User: How can a small helical binder grip a mostly helical surface where hydrophobic side chains lie among charged and polar ones? The target is a DinB-like domain-containing protein from Planococcaceae, and the binder has 67 residues.

Target: MNTYLRNTFHQIQFTINSIKALIEIVDESDFQIAPIEKKRTVGELVSHLAIICKADLRIIGQASMEEMNAFYELNTVNSKKEMLEQLNEGYEELVCYYESIPDVINTVTSYWGTTYSYFEWLLEILAHLNHHRAQLHLYITLLGKEQAVMLFE

Starting binder: HLSEEDREDAAESMYQLFVRLAKSFAAAEDGDDEEDARLFNAFLDFFDRLRAFRGDAAKFWDLWDAR

Predicted starting complex, target first:
């Protein structure tokens, strides 16, 4: 694996580990709370965050909108244990997929028409994870929970 | 309850993550490799798009929130 890919995966792994730590702070009794009006509930956010790697891999694999809708329906889970398992599985799927790519400069087009290289899609996944982690961190703060999770290396 | 300051902090944190990643690529460069050059150029294309949103934290937040 090229150093650019390894360094990017190092940041993804750190991000996932910090997400897992934030999920441990969340109480399942809070899942139905929507701390910010018109936005996801706590449970919806954590469930979404847990499957980002798996979802974005399917998008990179050229899944249609309909296939993605079916994926989300089948893979939304309701417990912290399952969400943590999905994060671990998703990370391993992401690593395995990228190890199998002959040339990550080759491009792929999402179902909504965006064309990036596989490497750019990996950077998009890192950004996507960090965005929703920032939302989860904010939710935990709004709920008044204590935390000492290091968000950046 | 979400303030403009909270959105700006999130956008800056995201920007700084990719600045640190870029520094890690520069530290790892020790030879002339065509693959490394192509990957660095792909990173710069991504980073230019990220910078386009840095000055508009509300647009940055909305872009990623929908996904």
């Amino acid at each position: 694996m090229n150093t650019y890919l390894r360094n990017t995966f190092h940041q993804i792994q750190f991000t996932i580990n910090s997400i897992k730590a934030l999920i441990e702070i969340v109480d399942e009794s809070d899942f139905q709370i929507a701390p910010i009006e018109k936005k996801r509930t706590v449970g919806e956010l954590v469930s979404h965050l847990a499957i980002i790697c798996k979802a974005d891999l399917r998008i990179i694999g050229q899944a249609s909108m309909e296939e993605m809708n079916a994926f989300y329906e089948l893979n939304t889970v309701n417990s912290k244990k399952e969400m943590l398992e999905q994060l671990n599985e998703g990370y391993e799927e992401l690593v395995c997929y990228y190890e199998s790519i002959p040339d990550v400069i080759n491009t792929v087009t999402s179902y909504w028409g965006t064309t990036y290289s596989y490497f750019e899609w990996l950077l998009e996944i890192l950004a996507h994870l960090n965005h929703h982690r920032a939302q989860l961190h904010l939710y935990i703060t709004l709920l008044g929970k204590e935390q000492a999770v290091m968000l950046f290396e | 309850h979400l303030s403009e300051e909270d959105r700006e902090d999130a956008a800056e944190s995201m920007y700084q993550l990719f600045v640190r990643l870029a520094k890690s690529f520069a530290a790892a460069e020790d030879g002339d490799d065509e693959e490394d050059a192509r990957l660095f150029n792909a990173f710069l294309d991504f980073f230019d798009r990220l910078r386009a949103f840095r000055g508009d934290a509300a647009k940055f937040w909305d872009l990623w929130d929908a996904r």

Advisor: It has to cover nonpolar surface while leaving polar groups with partners, whether water or its own side chains. All structures and binding verdicts here are computed, not measured. Each variant is compared with the incumbent, the best design so far, and mutations use binder numbering.

User: What does L17D do, in the first helix?

Advisor: The variant is predicted to bind far worse. Binder Leu17 packs against target Leu126 and Asn130. Aspartate hydrogen-bonds to Asn130 and forms a salt bridge with target Arg133, but leaves Leu126. The polar gains probably cannot repay the lost packing and the cost of stripping water from a carboxylate.

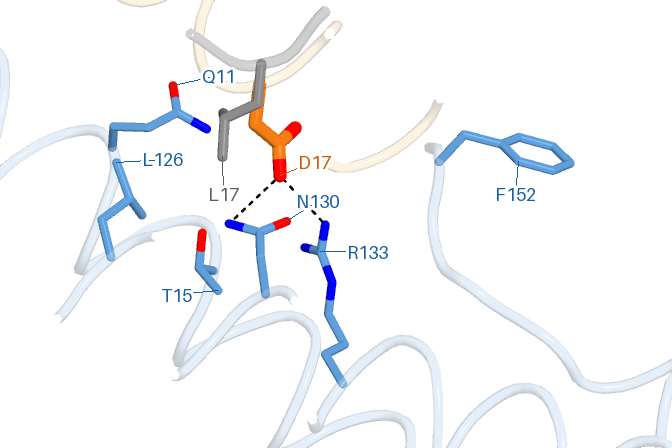
L17D near target Leu126, Asn130 and Arg133, with the old side chain gray, the new one orange and target residues blue. Here and below, any dashes link polar atoms that lie close in one sampled model; the description keeps to bonds found in a majority of the models.

User: And F18M, next door?

Advisor: It is expected to be a weaker binder. Binder Phe18 spans target Leu123, Leu126 and Ala127, while methionine reaches only Leu126. A flexible chain may fit this patch less well, though that is a tentative reading.

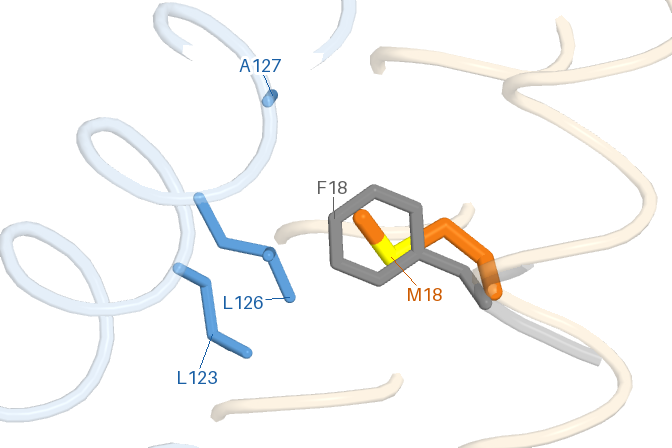
F18M beside target Leu123, Leu126 and Ala127.

User: What about F46H, in the second helix?

Advisor: It is predicted to bind much more weakly. Histidine keeps phenylalanine's packing on target Leu123 and Glu124, adding contact with Tyr116 and a hydrogen bond to Glu124. Those gains don't explain the drop; perhaps the smaller, more polar ring is costly to bury.

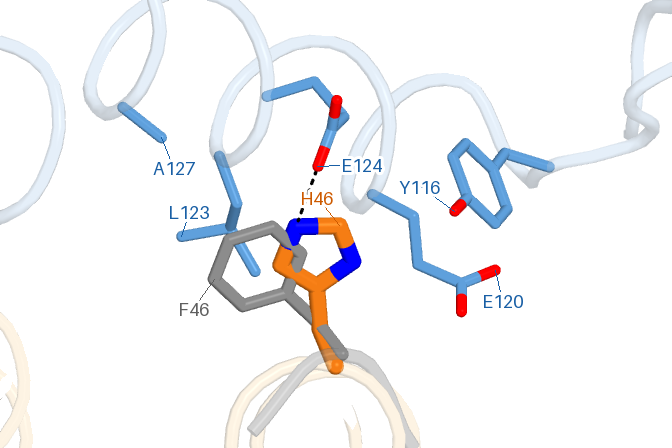
F46H with target Tyr116, Leu123 and Glu124.

User: Suppose S24H, L39D and F40H come together?

Advisor: That variant is expected to be a far weaker binder, and its position on the target is uncertain. In the incumbent, Ser24 hydrogen-bonds to target Asn7, Leu39 packs against target Asn2, Tyr4, Ile105 and Phe119, and Phe40 meets Tyr4. A charge in that largely nonpolar cluster is a plausible problem, but the mutations cannot be separated.

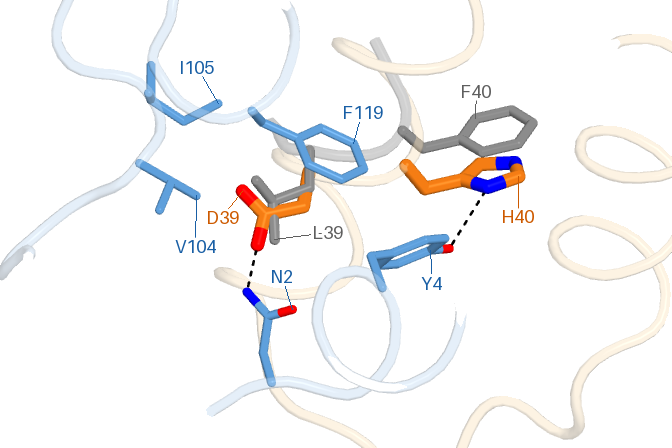
L39D and F40H near target Tyr4, Ile105 and Phe119.

User: How about F18M, E35R and L39T?

Advisor: The trio is predicted to bind far worse. Met18 again reaches only target Leu126. Binder Glu35 grazes target Asn2, while arginine finds no lasting partner. Thr39 keeps target Tyr4 and Phe119 but gives up Asn2 and Ile105, which may compound the cost of F18M.

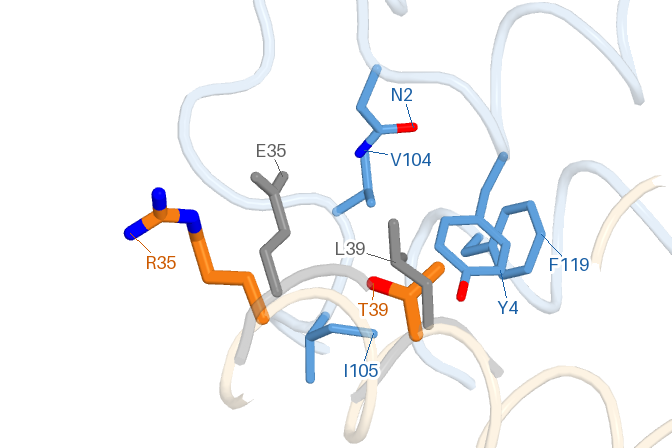
L39T and E35R near target Asn2, Tyr4, Ile105 and Phe119.

User: What happens with Q16R, R20K and F46Y?

Advisor: This variant is predicted to bind better and becomes the incumbent. Arg16 reaches target Phe152, where glutamine had no stable contact. Lys20 keeps arginine's packing on Phe152 and adds a salt bridge to target Glu153 and a hydrogen bond to its backbone. Tyr46 retains target Leu123 and Glu124, adds Tyr116 and Glu120, and hydrogen-bonds to Glu124. Each could help, and this comparison cannot apportion the credit.

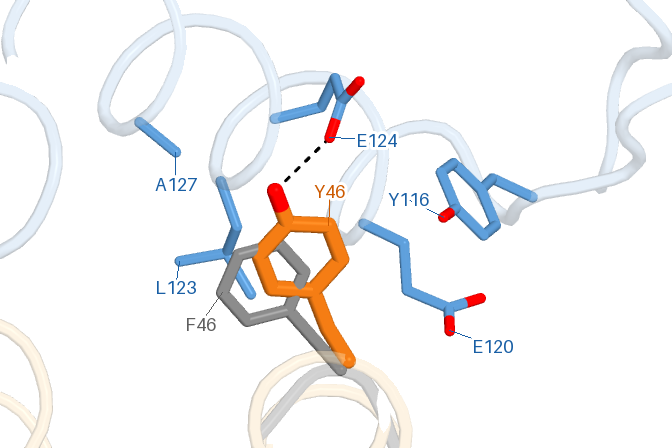
F46Y among target Tyr116, Glu120, Leu123 and Glu124.

User: On that background, what about L17F, F25K and R67N?

Advisor: They give what is expected to be a much weaker binder, with no reliable placement. The incumbent's Leu17 contacts target Gln11, Leu126 and Asn130, its Phe25 sits against Tyr4, Asn7 and Phe119, and its Arg67 pairs with Asp56 and Glu124. With such widely spaced sites changed at once, the cause is unresolved.

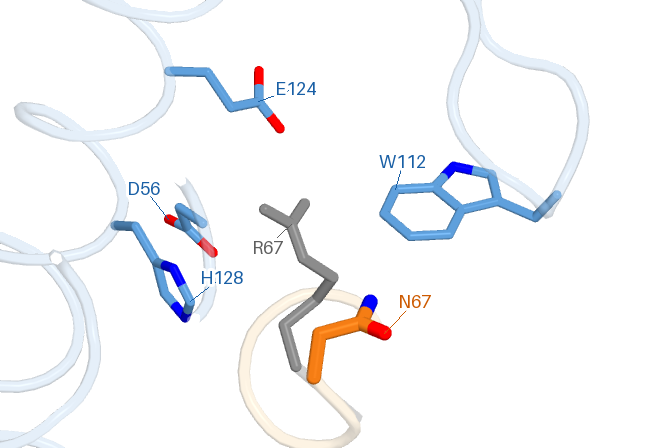
R67N near target Asp56, Trp112, Glu124 and His128.

User: And D36S, Y46F and W61D?

Advisor: The variant is predicted to bind far more weakly. Ser36 preserves aspartate's contacts with target Asn2 and Tyr4. Phe46 loses target Tyr116, Glu120 and the hydrogen bond to Glu124. In the third helix, Asp61 still touches target His131 but lacks tryptophan's packing on Gln135 and the backbone hydrogen bond to His131. Positions 46 and 61 seem the likelier causes.

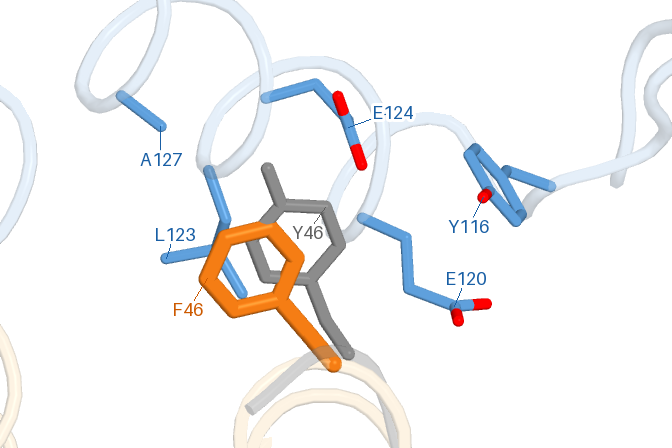
Y46F beside target Tyr116, Glu120, Leu123 and Glu124.

User: What does W64M do by itself?

Advisor: It is predicted to bind worse. Binder Trp64, in the third helix, lies across target Ala127, His128 and His131, while methionine keeps only His128. The broad indole ring probably covers this histidine-rich surface better than a narrow chain can.

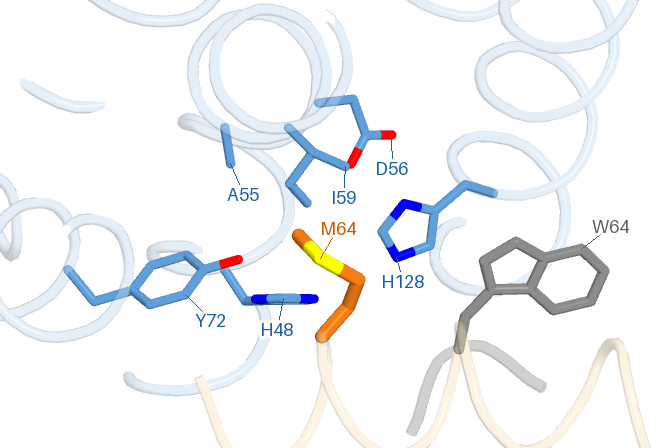
W64M near target His48, Asp56 and His128, with the old binder laid onto the new pose.

User: How does F18Q fare?

Advisor: A weaker binder is expected. Phe18 rests on target Leu123 and Ala127 in this incumbent, whereas glutamine makes no persistent contact. A polar amide may be poorly suited to these nonpolar surroundings.

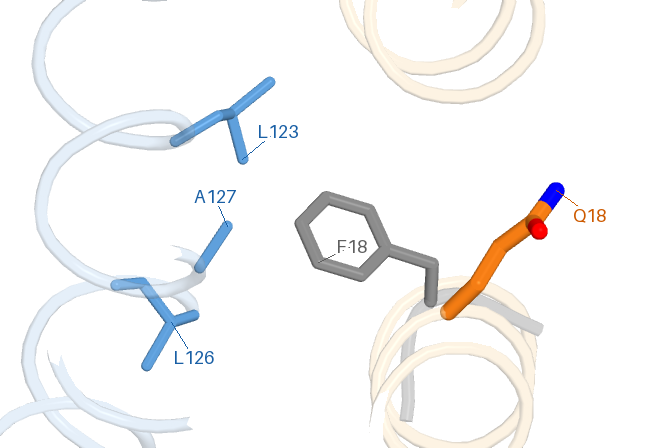
F18Q facing target Leu123, Leu126 and Ala127.

User: And R67N alone, at the binder's C-terminus?

Advisor: It is predicted to bind more weakly. Asparagine keeps a backbone hydrogen bond to target His48 but loses the one to Arg40, the salt bridges to Asp56 and Glu124, and the packing on Trp112 and His128. Arginine's reach and positive charge appear to suit this acidic, aromatic spot.

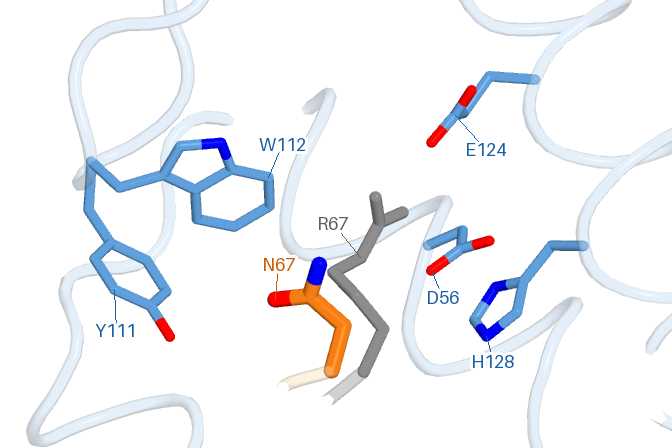
R67N with target Asp56, Trp112, Glu124 and His128.

User: What about M14V, in the first helix?

Advisor: The variant is expected to be a stronger binder and takes over as incumbent. Valine touches the same target residues as methionine: Ala127, Asn130 and His131. Nearby, binder Phe60 gains contact with His131 and Trp64 with target Glu124, although Lys20 loses its salt bridge. The compact side chain may let its neighbours settle closer, but its own contacts don't explain the gain.

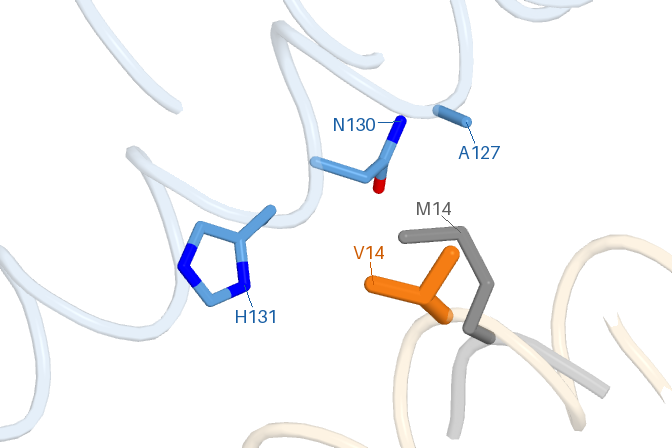
M14V against target Ala127, Asn130 and His131.

User: What does valine do at position 25, in F25V?

Advisor: That variant is predicted to bind far worse. Both side chains touch target Tyr4 and Asn7, but only phenylalanine reaches Phe119. The large ring seems necessary to span the gap between the target's aromatics.

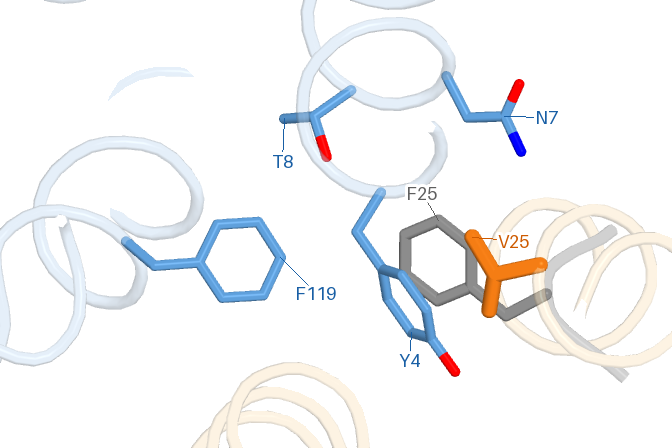
F25V near target Tyr4, Asn7 and Phe119.

User: And L2M, L17N and F25L together?

Advisor: A much weaker binder is expected. Met2, in the binder's opening loop, keeps target Ile36 and adds Leu138. Asn17 hydrogen-bonds to target Asn130 and touches Phe152 but leaves Leu126, as aspartate does. Leu25, like valine, falls short of target Phe119. Either loss could outweigh the new contacts.

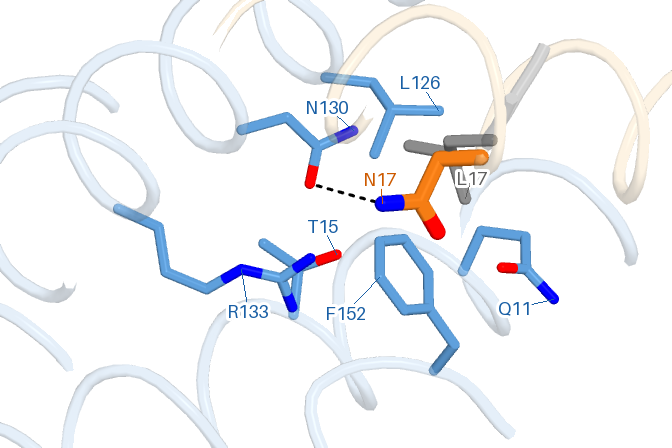
L17N near target Leu126, Asn130 and Phe152.

User: What follows from F18M, F25N and E35V?

Advisor: The variant is predicted to bind far more weakly. Met18 retains only target Ala127, and Val35, like glutamate, just brushes target Asn2. Asn25 stays on target Tyr4 and hydrogen-bonds to Asn7 but misses Phe119. That fits the pattern at position 25, though F18M may contribute too.

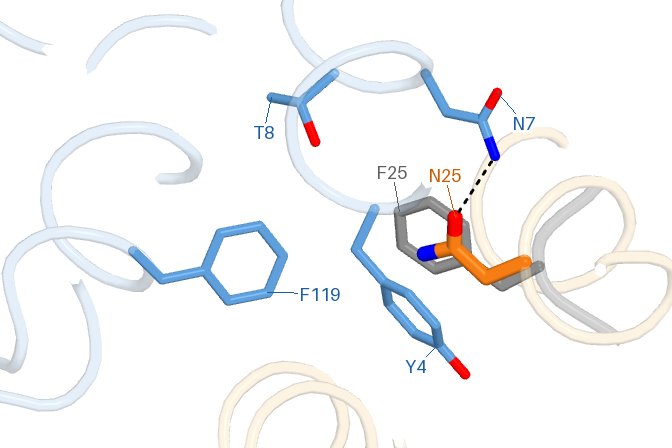
F25N with target Tyr4, Asn7 and Phe119.

User: What if Y46F is the only mutation?

Advisor: It is predicted to bind far worse. Phenylalanine stays on target Leu123 and Glu124 but loses the hydrogen bond to Glu124 and the packing on Tyr116 and Glu120. This isolates the value of tyrosine's hydroxyl. Since histidine also bonds to Glu124 yet fares badly, the site seems to need both the larger ring and a donor.

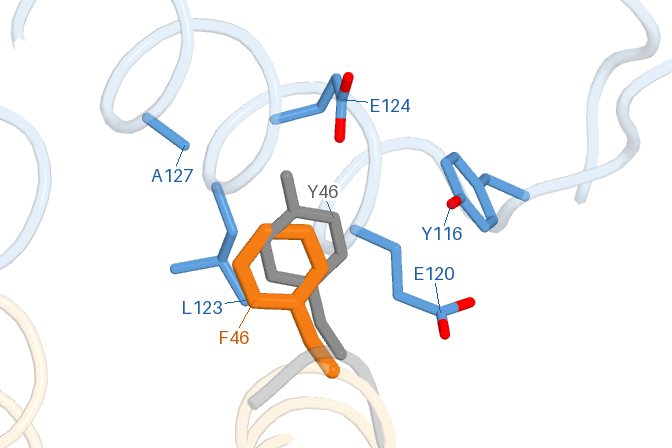
Y46F among target Tyr116, Glu120, Leu123 and Glu124.

User: How about A10V, D36H and F60H?

Advisor: The variant is predicted to bind about as well as the incumbent, which stays. Val10 packs against target Ala134 and Leu138, where alanine only skims Ala134. His36 stays on target Tyr4 and moves its hydrogen bond there from Asn2. His60 replaces packing on target His131 with a hydrogen bond. These mutations may each be neutral, or may cancel out.

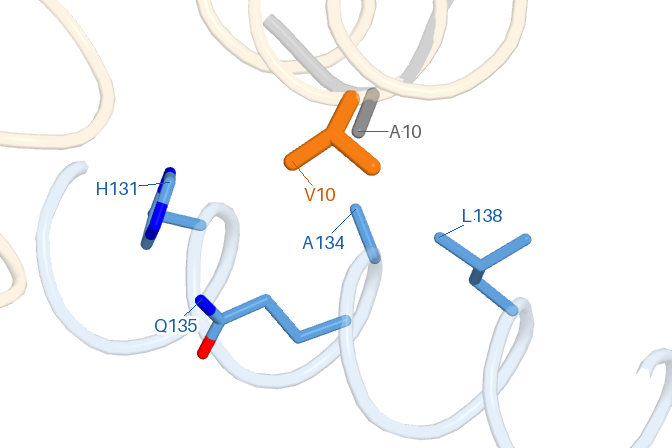
A10V near target Ala134 and Leu138.

User: And F25V, F40V and R49E?

Advisor: This is expected to be a far weaker binder, and the model cannot place it with confidence. The incumbent's Phe25 and Phe40 both meet target Tyr4, and its Arg49 lies on target Tyr116. F25V is costly even alone, so the roles of the other mutations remain open.

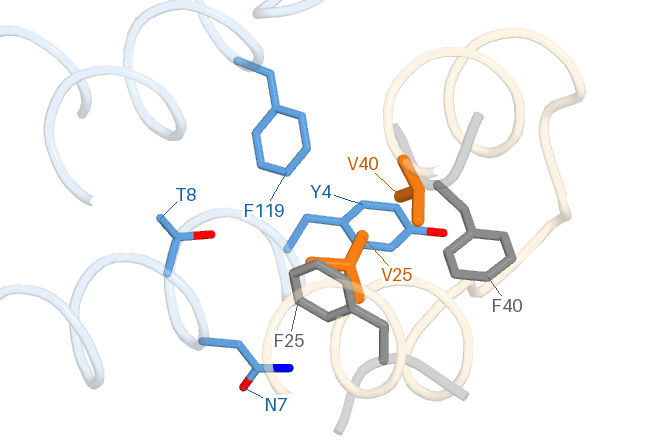
F25V and F40V near target Tyr4, Asn7 and Phe119.

User: What does F18L do?

Advisor: Predicted binding is essentially unchanged, and the incumbent stays. Leucine holds none of phenylalanine's contacts with target Leu123, Leu126 and Ala127 steadily, while binder Leu21 gains target Asn7 and Thr8. Lost contacts alone therefore cannot explain why methionine and glutamine fare worse. Leucine may preserve the binder's own packing, or Val14, absent from those single mutants, may make the position more forgiving.

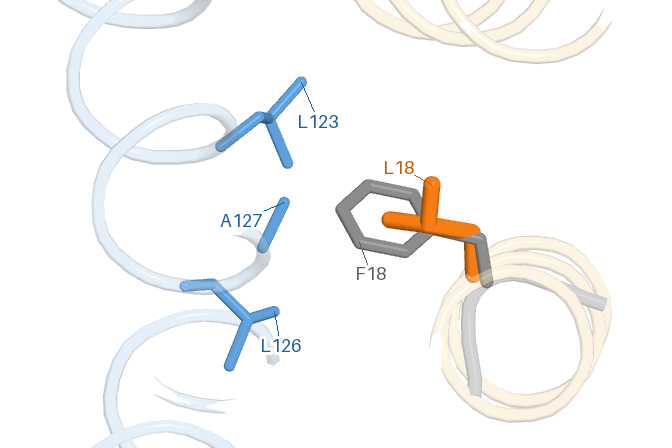
F18L beside target Leu123, Leu126 and Ala127.

User: Which design comes out best, and what does this target want?

Advisor: The best carries M14V, Q16R, R20K and F46Y, and is predicted to bind far better than the start, with a confidently modelled interface.

Final binder: HLSEEDREDAAESVYRLFVKLAKSFAAAEDGDDEEDARLFNAFLDYFDRLRAFRGDAAKFWDLWDAR

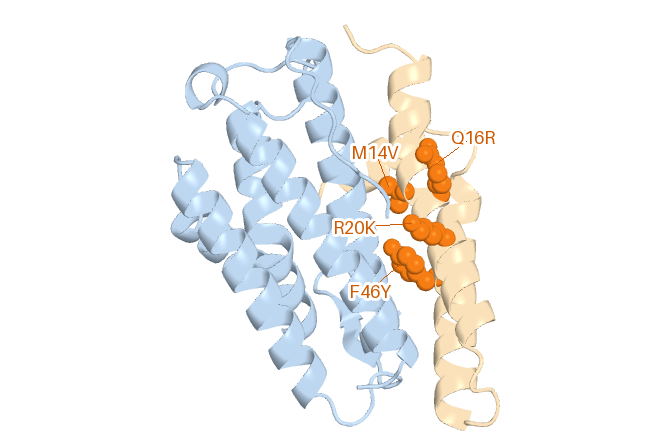
The final complex, with the target pale blue, the binder pale orange and side chains that differ from the start as orange spheres.

The predictions favor a hydrophobic centre with well-placed polar contacts. On the binder's first helix, that means compact Val14 against target Ala127, Asn130 and His131, Leu17 on Leu126, phenylalanine or leucine at position 18, and Phe25 reaching between target Tyr4 and Phe119. On the second, they favor Tyr46, which packs on target Leu123 while hydrogen-bonding to Glu124. Leu39 also looks worth keeping, though it changes only alongside other mutations, and the separate value of Arg16 and Lys20 is likewise unknown. Toward the binder's C-terminus, they favor broad Trp64 over target His128 and His131, and long, positive Arg67 between target Asp56 and Glu124.

They disfavor shrinking the rings at binder positions 25 and 64, removing the Tyr46 hydroxyl, and replacing Arg67 with a short neutral residue. They also disfavor trading hydrophobic packing for polar bonds at position 17, where even a new salt bridge accompanies much weaker predicted binding.